# Recognition of CopG by a Nanobody

## The target and its site

The target was the protein CopG, and the binder was a nanobody, a single antibody domain with three variable loops, CDR1, CDR2 and CDR3.

Target sequence: MNRRHFFKSAGALAALSALPTMPALAAPAGPEVQVFKSPTCGCCGAWVEHMRAAGFTVKVTEVDDTTAARKRLGLPDRYGSCHTATVGGYVLEGHVPAAEVKRLLAAKPKAIGLAVPGMPPSAPGMDVPGRKDPYQVLLVDSTGQSTVFANYPK

Starting nanobody: QVQLVESGGGLVQAGDSLRVSCAGSGFTFKYYTTGWFRQAPGKEREFVASIAGERYTNYADSVRGRFTISRDNAESMMYLQMNSLKPEDTAVYYCAAWFSEDGRLRSLSEILYWGQGTQVTVSS

Predicted starting complex, target first:
Amino acid sequence: MNRRHFFKSAGALAALSALPTMPALAAPAGPEVQVFKSPTCGCCGAWVEHMRAAGFTVKVTEVDDTTAARKRLGLPDRYGSCHTATVGGYVLEGHVPAAEVKRLLAAKPKAIGLAVPGMPPSAPGMDVPGRKDPYQVLLVDSTGQSTVFANYPK
Amino acid sequence: QVQLVESGGGLVQAGDSLRVSCAGSGFTFKYYTTGWFRQAPGKEREFVASIAGERYTNYADSVRGRFTISRDNAESMMYLQMNSLKPEDTAVYYCAAWFSEDGRLRSLSEILYWGQGTQVTVSS
Repeated sequence: MNRRHFFKSAGALAALSALPTMPALAAPAGPEVQVFKSPTCGCCGAWVEHMRAAGFTVKVTEVDDTTAARKRLGLPDRYGSCHTATVGGYVLEGHVPAAEVKRLLAAKPKAIGLAVPGMPPSAPGMDVPGRKDPYQVLLVDSTGQSTVFANYPK
Repeated sequence: QVQLVESGGGLVQAGDSLRVSCAGSGFTFKYYTTGWFRQAPGKEREFVASIAGERYTNYADSVRGRFTISRDNAESMMYLQMNSLKPEDTAVYYCAAWFSEDGRLRSLSEILYWGQGTQVTVSS
């Protein structure tokens, strides 16, 4: 007369294991990336997806004038690209590889942030097929001067 | 291999409509600004229309109100609907792709990819 006790235990275990084990409930990775871009910039959107694929949470604010956003964030115009972002108190200008953003956040140097000036064809989010053009990721210090943080291609 | 392939050109009469198409392959279409250019015999290649993002369009003044650019990013297709055609619209029409922040072009040297062109001829 006790066959009903056996069925209750089996059904409950199967249902619980299917629902609560989703990896998406893991604690959020580090600080959010805030991006300022023109609504017409398609390669900026591709860079946003590059960052998301690397595990960043990214919030996009579309603006008419990305130069104004860069200036407000304190990055000199000579480093300018098609979008400006912030992460963990740093500025990211342009198509900065996610690996370098992670290295920046781990090292926590005293700096404004990182820049990839312009739109180099081989940078992440540009990804022009067949182009391997060299480019540099620059570390921009509090005086607005820069040093090479990374050379690409690796 | 990146390719842009135009189709739909032909001979029509003044006042007619025609739709030309551009098929893209070998790249992620939606991340590019794409557009149409045209070249009449003996003239320089000129801008006709562009589209960026999902709906940001620009037109040359000579075609505004008559031509409509559209894009299907899922199918990697771009279209130019040409209404109220005039003999002055006779040209080879080229599909093009480039990157831009504002959806505009400052120089033809910014164009990354060109199609081979499709002939549109508008007779009186």

The site on CopG consisted mostly of loops. One stretch ran from Ser38, Pro39, Thr40 and Cys41 into a helix bearing Gly42, Cys43 and Ala46, with Cys82 close by. Another loop presented the nonpolar side chains of Met119, Met126, Val128 and Pro129. Residues are numbered sequentially along each chain, without an antibody numbering scheme.

Every structure and every effect on binding described here came from computation, and none was measured in the laboratory.

In the starting model, the nanobody's Tyr31 lay against the CopG helix, while its Ala52 and Tyr56 met Thr40. From CDR3, Phe99 reached Cys43, Met126 and Val128, and Glu101 sat against Cys82. Framework residue Val2 rested on Pro129. Each trial altered the best design so far, called the reference, and was compared with it.

## CDR3 and CDR1 across the site

Trial 1, Glu101→Tyr in CDR3, was predicted to be neutral. The glutamate had formed backbone hydrogen bonds to CopG's Ser38 and Thr40, bonded to Thr66 and packed against Cys82. Tyrosine kept the backbone bonds and the Cys82 contact but exchanged the Thr66 bond for packing on Cys41, while the nanobody's Phe99 gained contact with Met119. The gains and the loss may have cancelled, and the reference was unchanged.

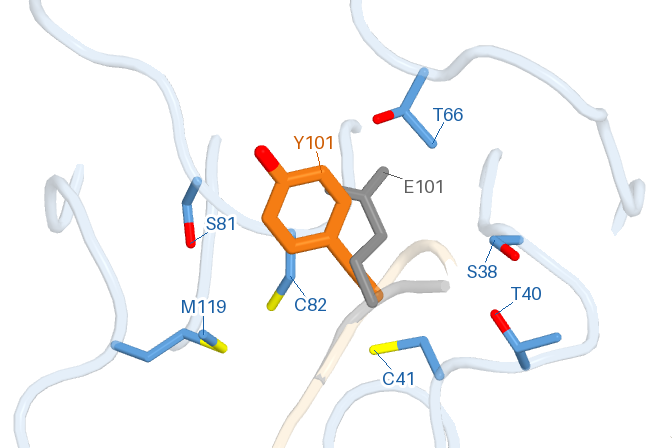
Glu101→Tyr near CopG's Ser38, Thr40, Cys41, Thr66 and Cys82, with the old side chain in gray, the new one in orange and target residues in blue. Only one of the repeated predictions is pictured each time, with dashes for its possible hydrogen bonds; the description keeps to bonds found in a majority of the models.

In trial 2, Tyr32→Trp in CDR1 outperformed the reference in silico. Tyrosine had only grazed the target's Met126, Val128 and Pro129. Tryptophan settled against Val128, and the nanobody's Tyr113 now packed there too. The broader indole ring probably covered this nonpolar side chain more effectively, shielding it from water. Trp32 was carried forward.

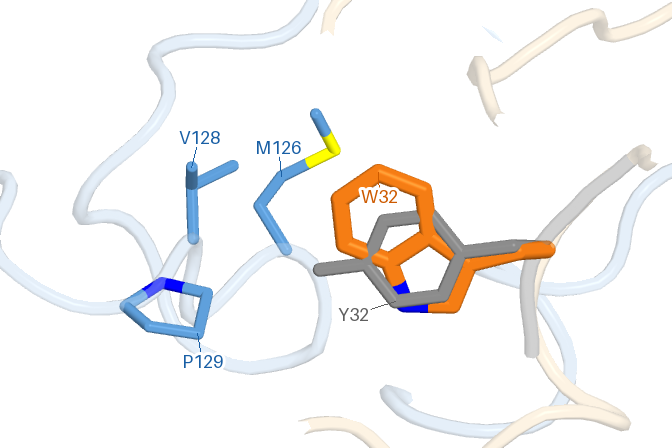
Tyr32→Trp beside CopG's Met126, Val128 and Pro129.

Trial 3 introduced Gly103→Pro in CDR3, which left the nanobody less likely to bind, by the model. The glycine backbone had hydrogen-bonded to CopG's Thr40, whereas the variant could not be placed on the target with confidence. Proline lacks an amide hydrogen and restricts the backbone angles that glycine allows, and either property could have disturbed the loop. Gly103 stayed.

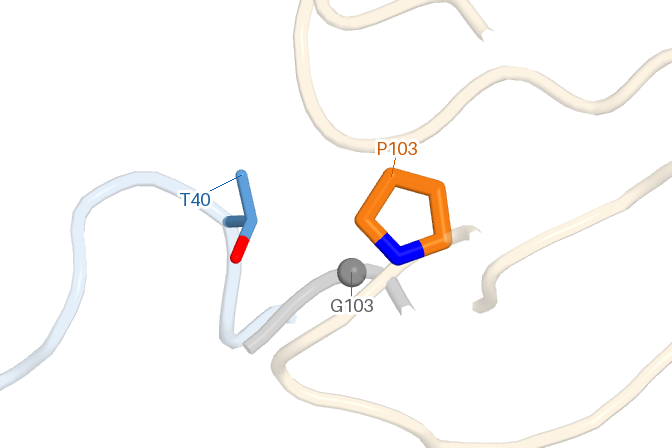
Gly103→Pro next to CopG's Thr40.

## The base of CDR3 and the CDR2 edge

Tyr113→Asp, at the base of CDR3, was predicted to be strongly deleterious in trial 4. The tyrosine had lain against the target's Val128, and with aspartate no reliable binding arrangement emerged. A carboxylate is costly to remove from water, and a nonpolar surface offers it nothing in return, which may explain the result. The replacement was dropped.

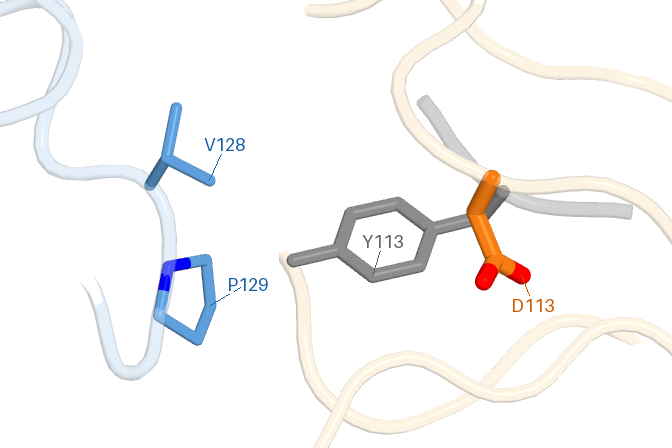
Tyr113→Asp near CopG's Val128 and Pro129.

Trial 5, Gly53→Asp in CDR2, performed about as well as the reference in silico. Neither residue made a lasting contact with CopG, so the new charge could presumably remain in water. The reference kept its glycine.

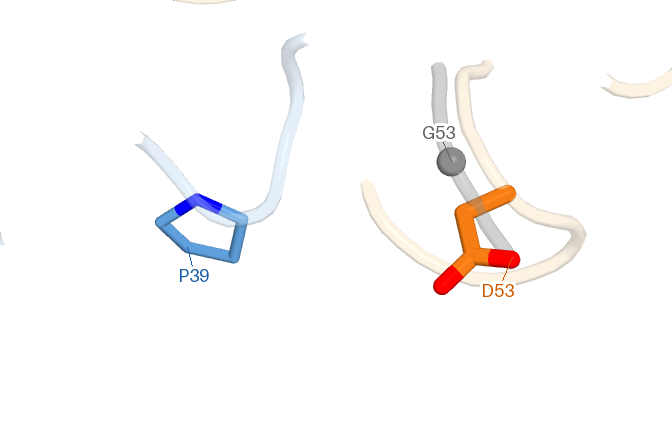
Gly53→Asp with CopG's Pro39.

Trial 6 combined Ala52→Thr/Leu112→Val, in CDR2 and CDR3 respectively, and the pair underperformed by a wide margin in silico. Ala52 had packed on the target's Thr40, and Leu112 had brushed Val128. The variant's position on CopG was too uncertain for new contacts to be described. Both replacements introduced a branch close to the backbone, enlarging one side chain and shortening the other, but this trial could not apportion the loss between them. Neither was retained.

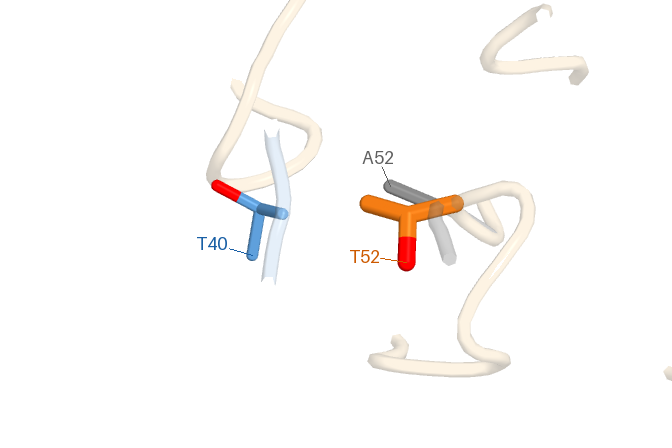
Ala52→Thr beside CopG's Thr40, with the variant laid onto the pose of the earlier design.

With Tyr113→Leu in trial 7, the nanobody was about as likely to bind as before, by the model. Leucine made no persistent target contact, so tyrosine's packing on Val128 appeared dispensable. This suggested that aspartate had suffered from its charge or polarity more than from the loss of the ring. Tyr113 remained in the reference.

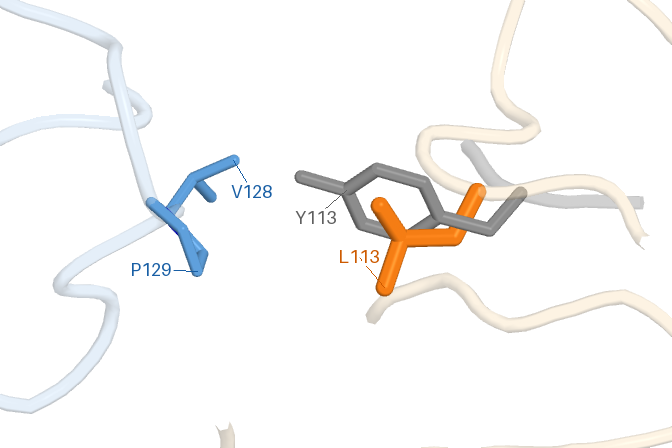
Tyr113→Leu near CopG's Val128 and Pro129.

## Around Thr40, the helix and Cys82

The CDR3 replacement Asp102→Asn, in trial 8, had no appreciable predicted effect. Aspartate had skimmed the target's Thr40, and asparagine made similarly faint contact with Ser38 and Thr40. Because the two side chains are close in shape, the comparison suggested that the negative charge mattered little here. The reference stood.

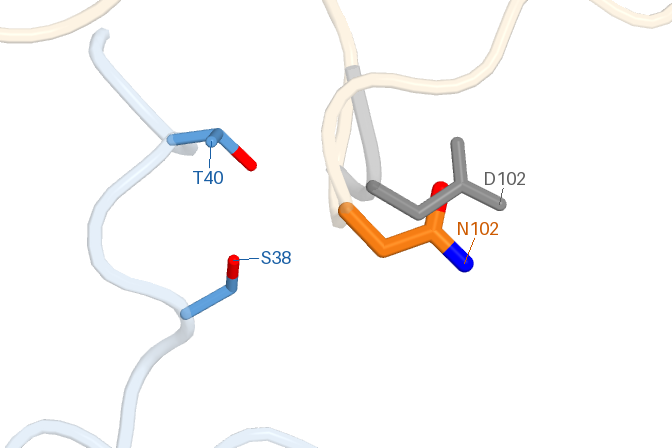
Asp102→Asn beside CopG's Ser38 and Thr40.

Trial 9 made the CDR1 replacement Tyr31→Asp, and the model judged binding much less likely. Tyrosine had packed against Gly42 and Ala46 of the CopG helix, and its backbone had hydrogen-bonded to that of Cys43. The aspartate variant yielded no trustworthy complex. Glycine and alanine leave a shallow surface on a helix, well suited to a flat ring, and a short charged side chain probably could not cover it. Repulsion from the target's nearby Glu49 may have added to the cost. Tyr31 was kept.

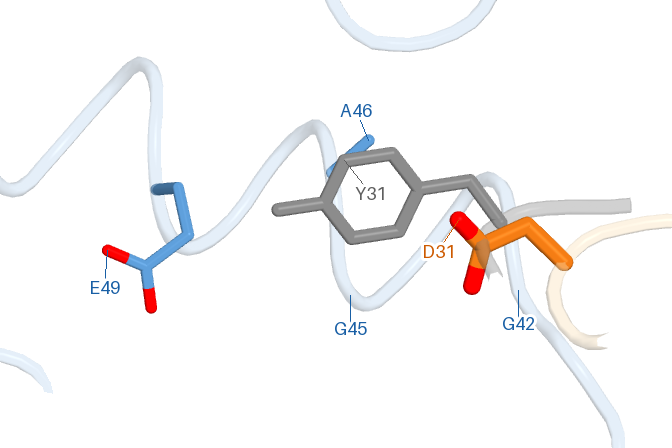
Tyr31→Asp against CopG's Gly42, Gly45, Ala46 and Glu49.

In trial 10, the CDR3 pair Glu101→Ser/Ser109→Asp was predicted to be beneficial. Serine at 101 preserved the packing on CopG's Cys82, although the backbone bonds to Ser38 and Thr40 were not evident in this model. Position 109 had no stable target contact before or after. The contacts therefore did not explain the gain. Removing a partly buried charge at 101 or altering the loop through 109 were both possible causes, and neither replacement could be credited alone. Both entered the reference.

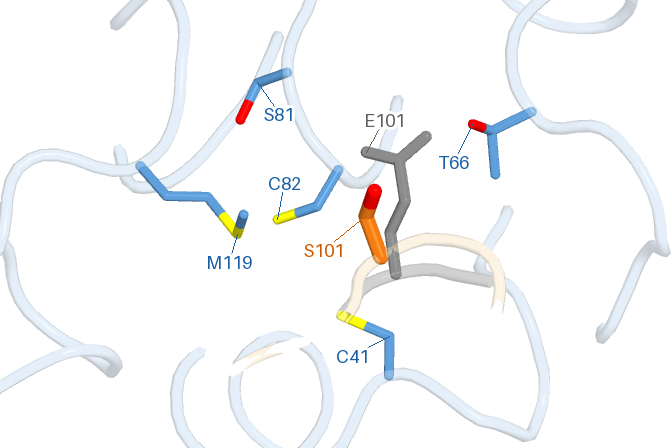
Glu101→Ser among CopG's Cys41, Thr66, Ser81, Cys82 and Met119.

## The Val128 loop and the Pro39 edge

Leu112→Tyr in CDR3 made the nanobody more likely to bind, by the model, in trial 11. Where leucine had scarcely reached the target's Val128, tyrosine packed against it, and the nanobody's Phe99 added a contact with Met119. The longer aromatic side chain seemed to fill space beside the nonpolar loop, joining Trp32 around Val128. Tyr112 was carried forward.

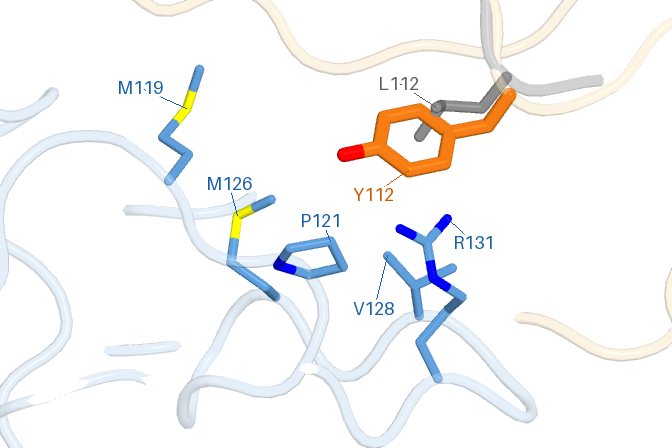
Leu112→Tyr beside CopG's Met119, Pro121, Met126, Val128 and Arg131.

Trial 12, Tyr56→Arg in CDR2, underperformed in silico. Both side chains packed on CopG's Pro39 and Thr40, so the loss was not a matter of missing partners. An aromatic face stacks well on a proline ring, and flexible, charged arginine may have been a poorer match. It formed no compensating salt bridge with the target's nearby Glu62 or Asp64. The tyrosine stayed.

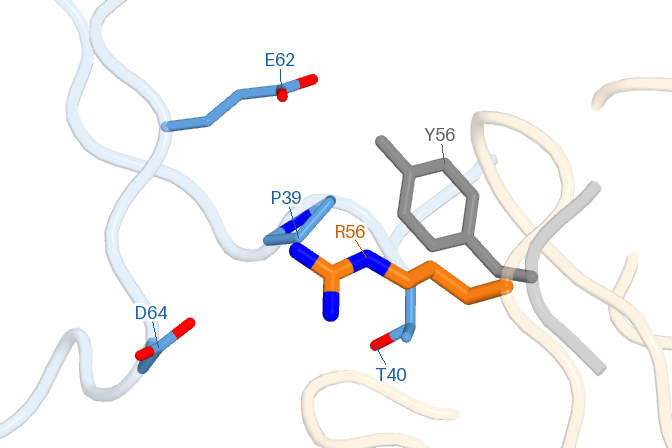
Tyr56→Arg near CopG's Pro39, Thr40, Glu62 and Asp64.

Phe99→Leu in CDR3, the replacement of trial 13, proved neutral in the predictions. Phenylalanine had spanned the target's Cys43, Met119, Met126 and Val128, while leucine retained only Met126. The contacts did not account for such tolerance, though a smaller hydrophobic side chain may have been enough in this setting. The reference kept Phe99.

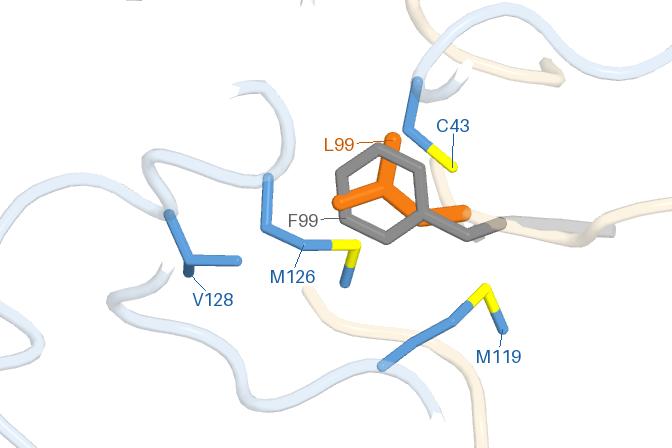
Phe99→Leu among CopG's Cys43, Met119, Met126 and Val128.

Trial 14 restored two starting residues, Trp32→Tyr/Tyr112→Leu, with a strongly deleterious predicted effect. Packing on CopG's Val128 weakened from both positions: Tyr32 only brushed Met126 and Pro129, and Leu112 made slight contact with Val128. The nanobody's Phe99 also lost Met119. The individual shares of the loss were not resolved, but the result agreed with the separate gains in trials 2 and 11. Trp32 and Tyr112 were retained.

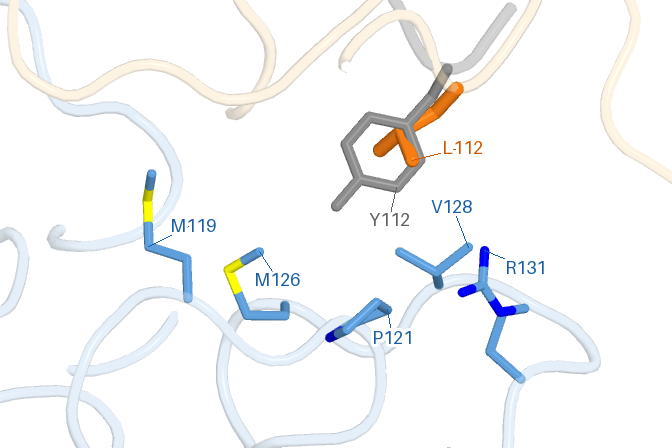
Tyr112→Leu beside CopG's Met119, Pro121, Met126, Val128 and Arg131.

In trial 15, Tyr113→Trp roughly matched the reference in silico. By this stage the tyrosine was only lightly touching the target's Val128 and Pro129, and tryptophan packed against both. As with leucine, changing the amount of contact at this position made little difference. The replacement was not adopted.

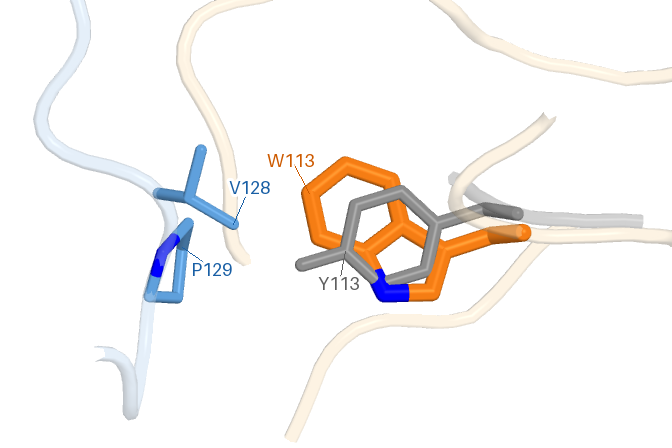
Tyr113→Trp against CopG's Val128 and Pro129.

## Beside Cys82, Thr40 and Pro129

Trial 16 tested Ser101→Leu, which was predicted to be deleterious. In the reference model, serine packed on CopG's Cys82 and made a backbone hydrogen bond to Ser38. Leucine kept these and added a backbone bond to Thr40 and packing on Cys41, so the contacts alone did not explain the decline. Tyrosine had also reached Cys41 without bettering glutamate. A small polar residue may simply have fitted here with less strain, and Ser101 stayed.

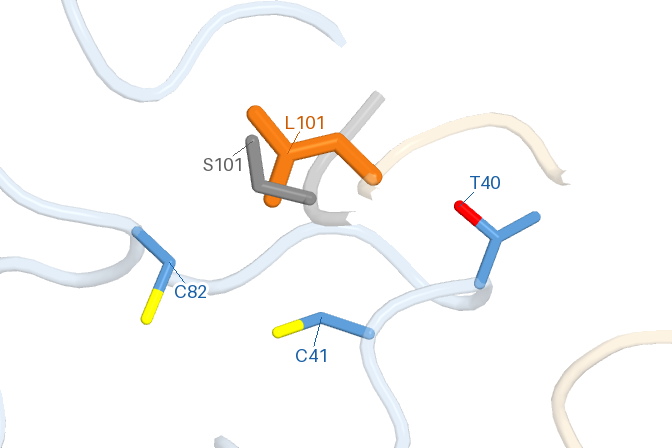
Ser101→Leu near CopG's Thr40, Cys41 and Cys82.

Ala52→Thr, made alone in trial 17, lowered the modelled likelihood of binding. Threonine still packed on the target's Thr40, but contacts changed elsewhere. The nanobody's Tyr31 lost its backbone bond to Cys43 and Phe99 lost Met119, while Tyr113 gained a hydrogen bond to the backbone of Pro129. The extra bulk may have shifted the whole nanobody on the site. It could also have contributed to the loss in trial 6, although the reference then was different. Ala52 was kept.

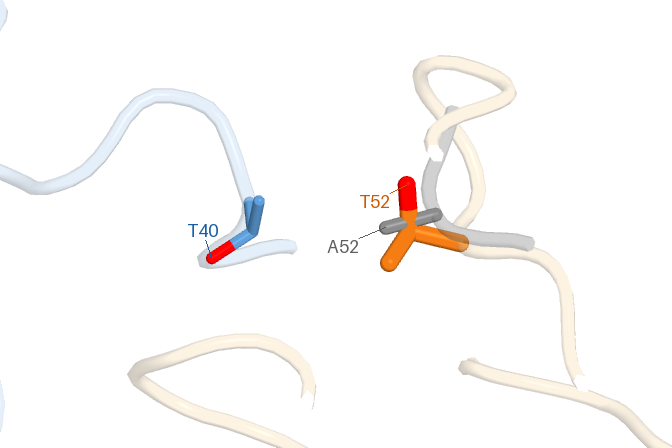
Ala52→Thr beside CopG's Thr40.

In trial 18, Tyr113→Arg underperformed severely in silico. Tyrosine's light contact with CopG's Val128 and Pro129 disappeared, and arginine found no consistent partner. Leucine had been tolerated without contact, so charge was the likelier cause. Charges of both signs had now fared badly here, whether through nearness to the nonpolar loop or through an effect on CDR3 itself. The reference was unchanged.

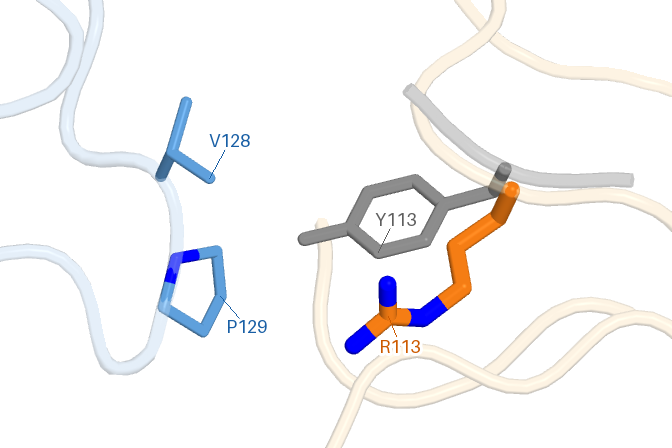
Tyr113→Arg near CopG's Val128 and Pro129.

## The assembled interface

The best design was that of trial 11, carrying Tyr32→Trp/Glu101→Ser/Ser109→Asp/Leu112→Tyr. It far outperformed the starting nanobody in silico, although its interface was predicted with only moderate confidence.

Final nanobody: QVQLVESGGGLVQAGDSLRVSCAGSGFTFKYWTTGWFRQAPGKEREFVASIAGERYTNYADSVRGRFTISRDNAESMMYLQMNSLKPEDTAVYYCAAWFSSDGRLRSLDEIYYWGQGTQVTVSS

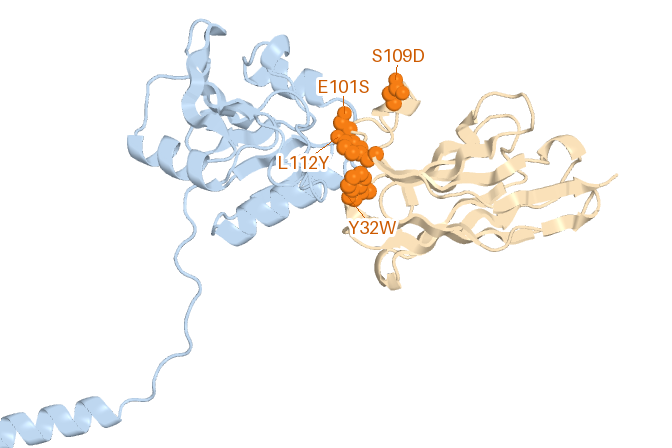
The final complex, with CopG in pale blue, the nanobody in pale orange and the side chains that differ from the start as orange spheres.

## What CopG asked of a binder

The predictions favored large aromatic side chains around the target's Val128, supplied by Trp32 and Tyr112 of the nanobody. They also favored keeping the rings of Tyr31, over Gly42 and Ala46, and Tyr56, over Pro39 and Thr40. Position 99 accepted either phenylalanine or leucine against Met126.

Close to CopG's Thr40 and Cys82, the model preferred small residues: alanine at 52, glycine at 103 and serine at 101, whose advantage over glutamate was seen only together with Asp109. Nanobody positions 53 and 102 tolerated the polar replacements tried, and 113 accepted tyrosine, leucine or tryptophan.

The features predicted to be worth avoiding were a charge of either sign at 113, aspartate at 31, arginine at 56, proline at 103, and the added bulk of threonine at 52 or leucine at 101. Extra contact was no guarantee of better predicted binding, and it was rewarded most clearly where a ring at 32 or 112 covered Val128.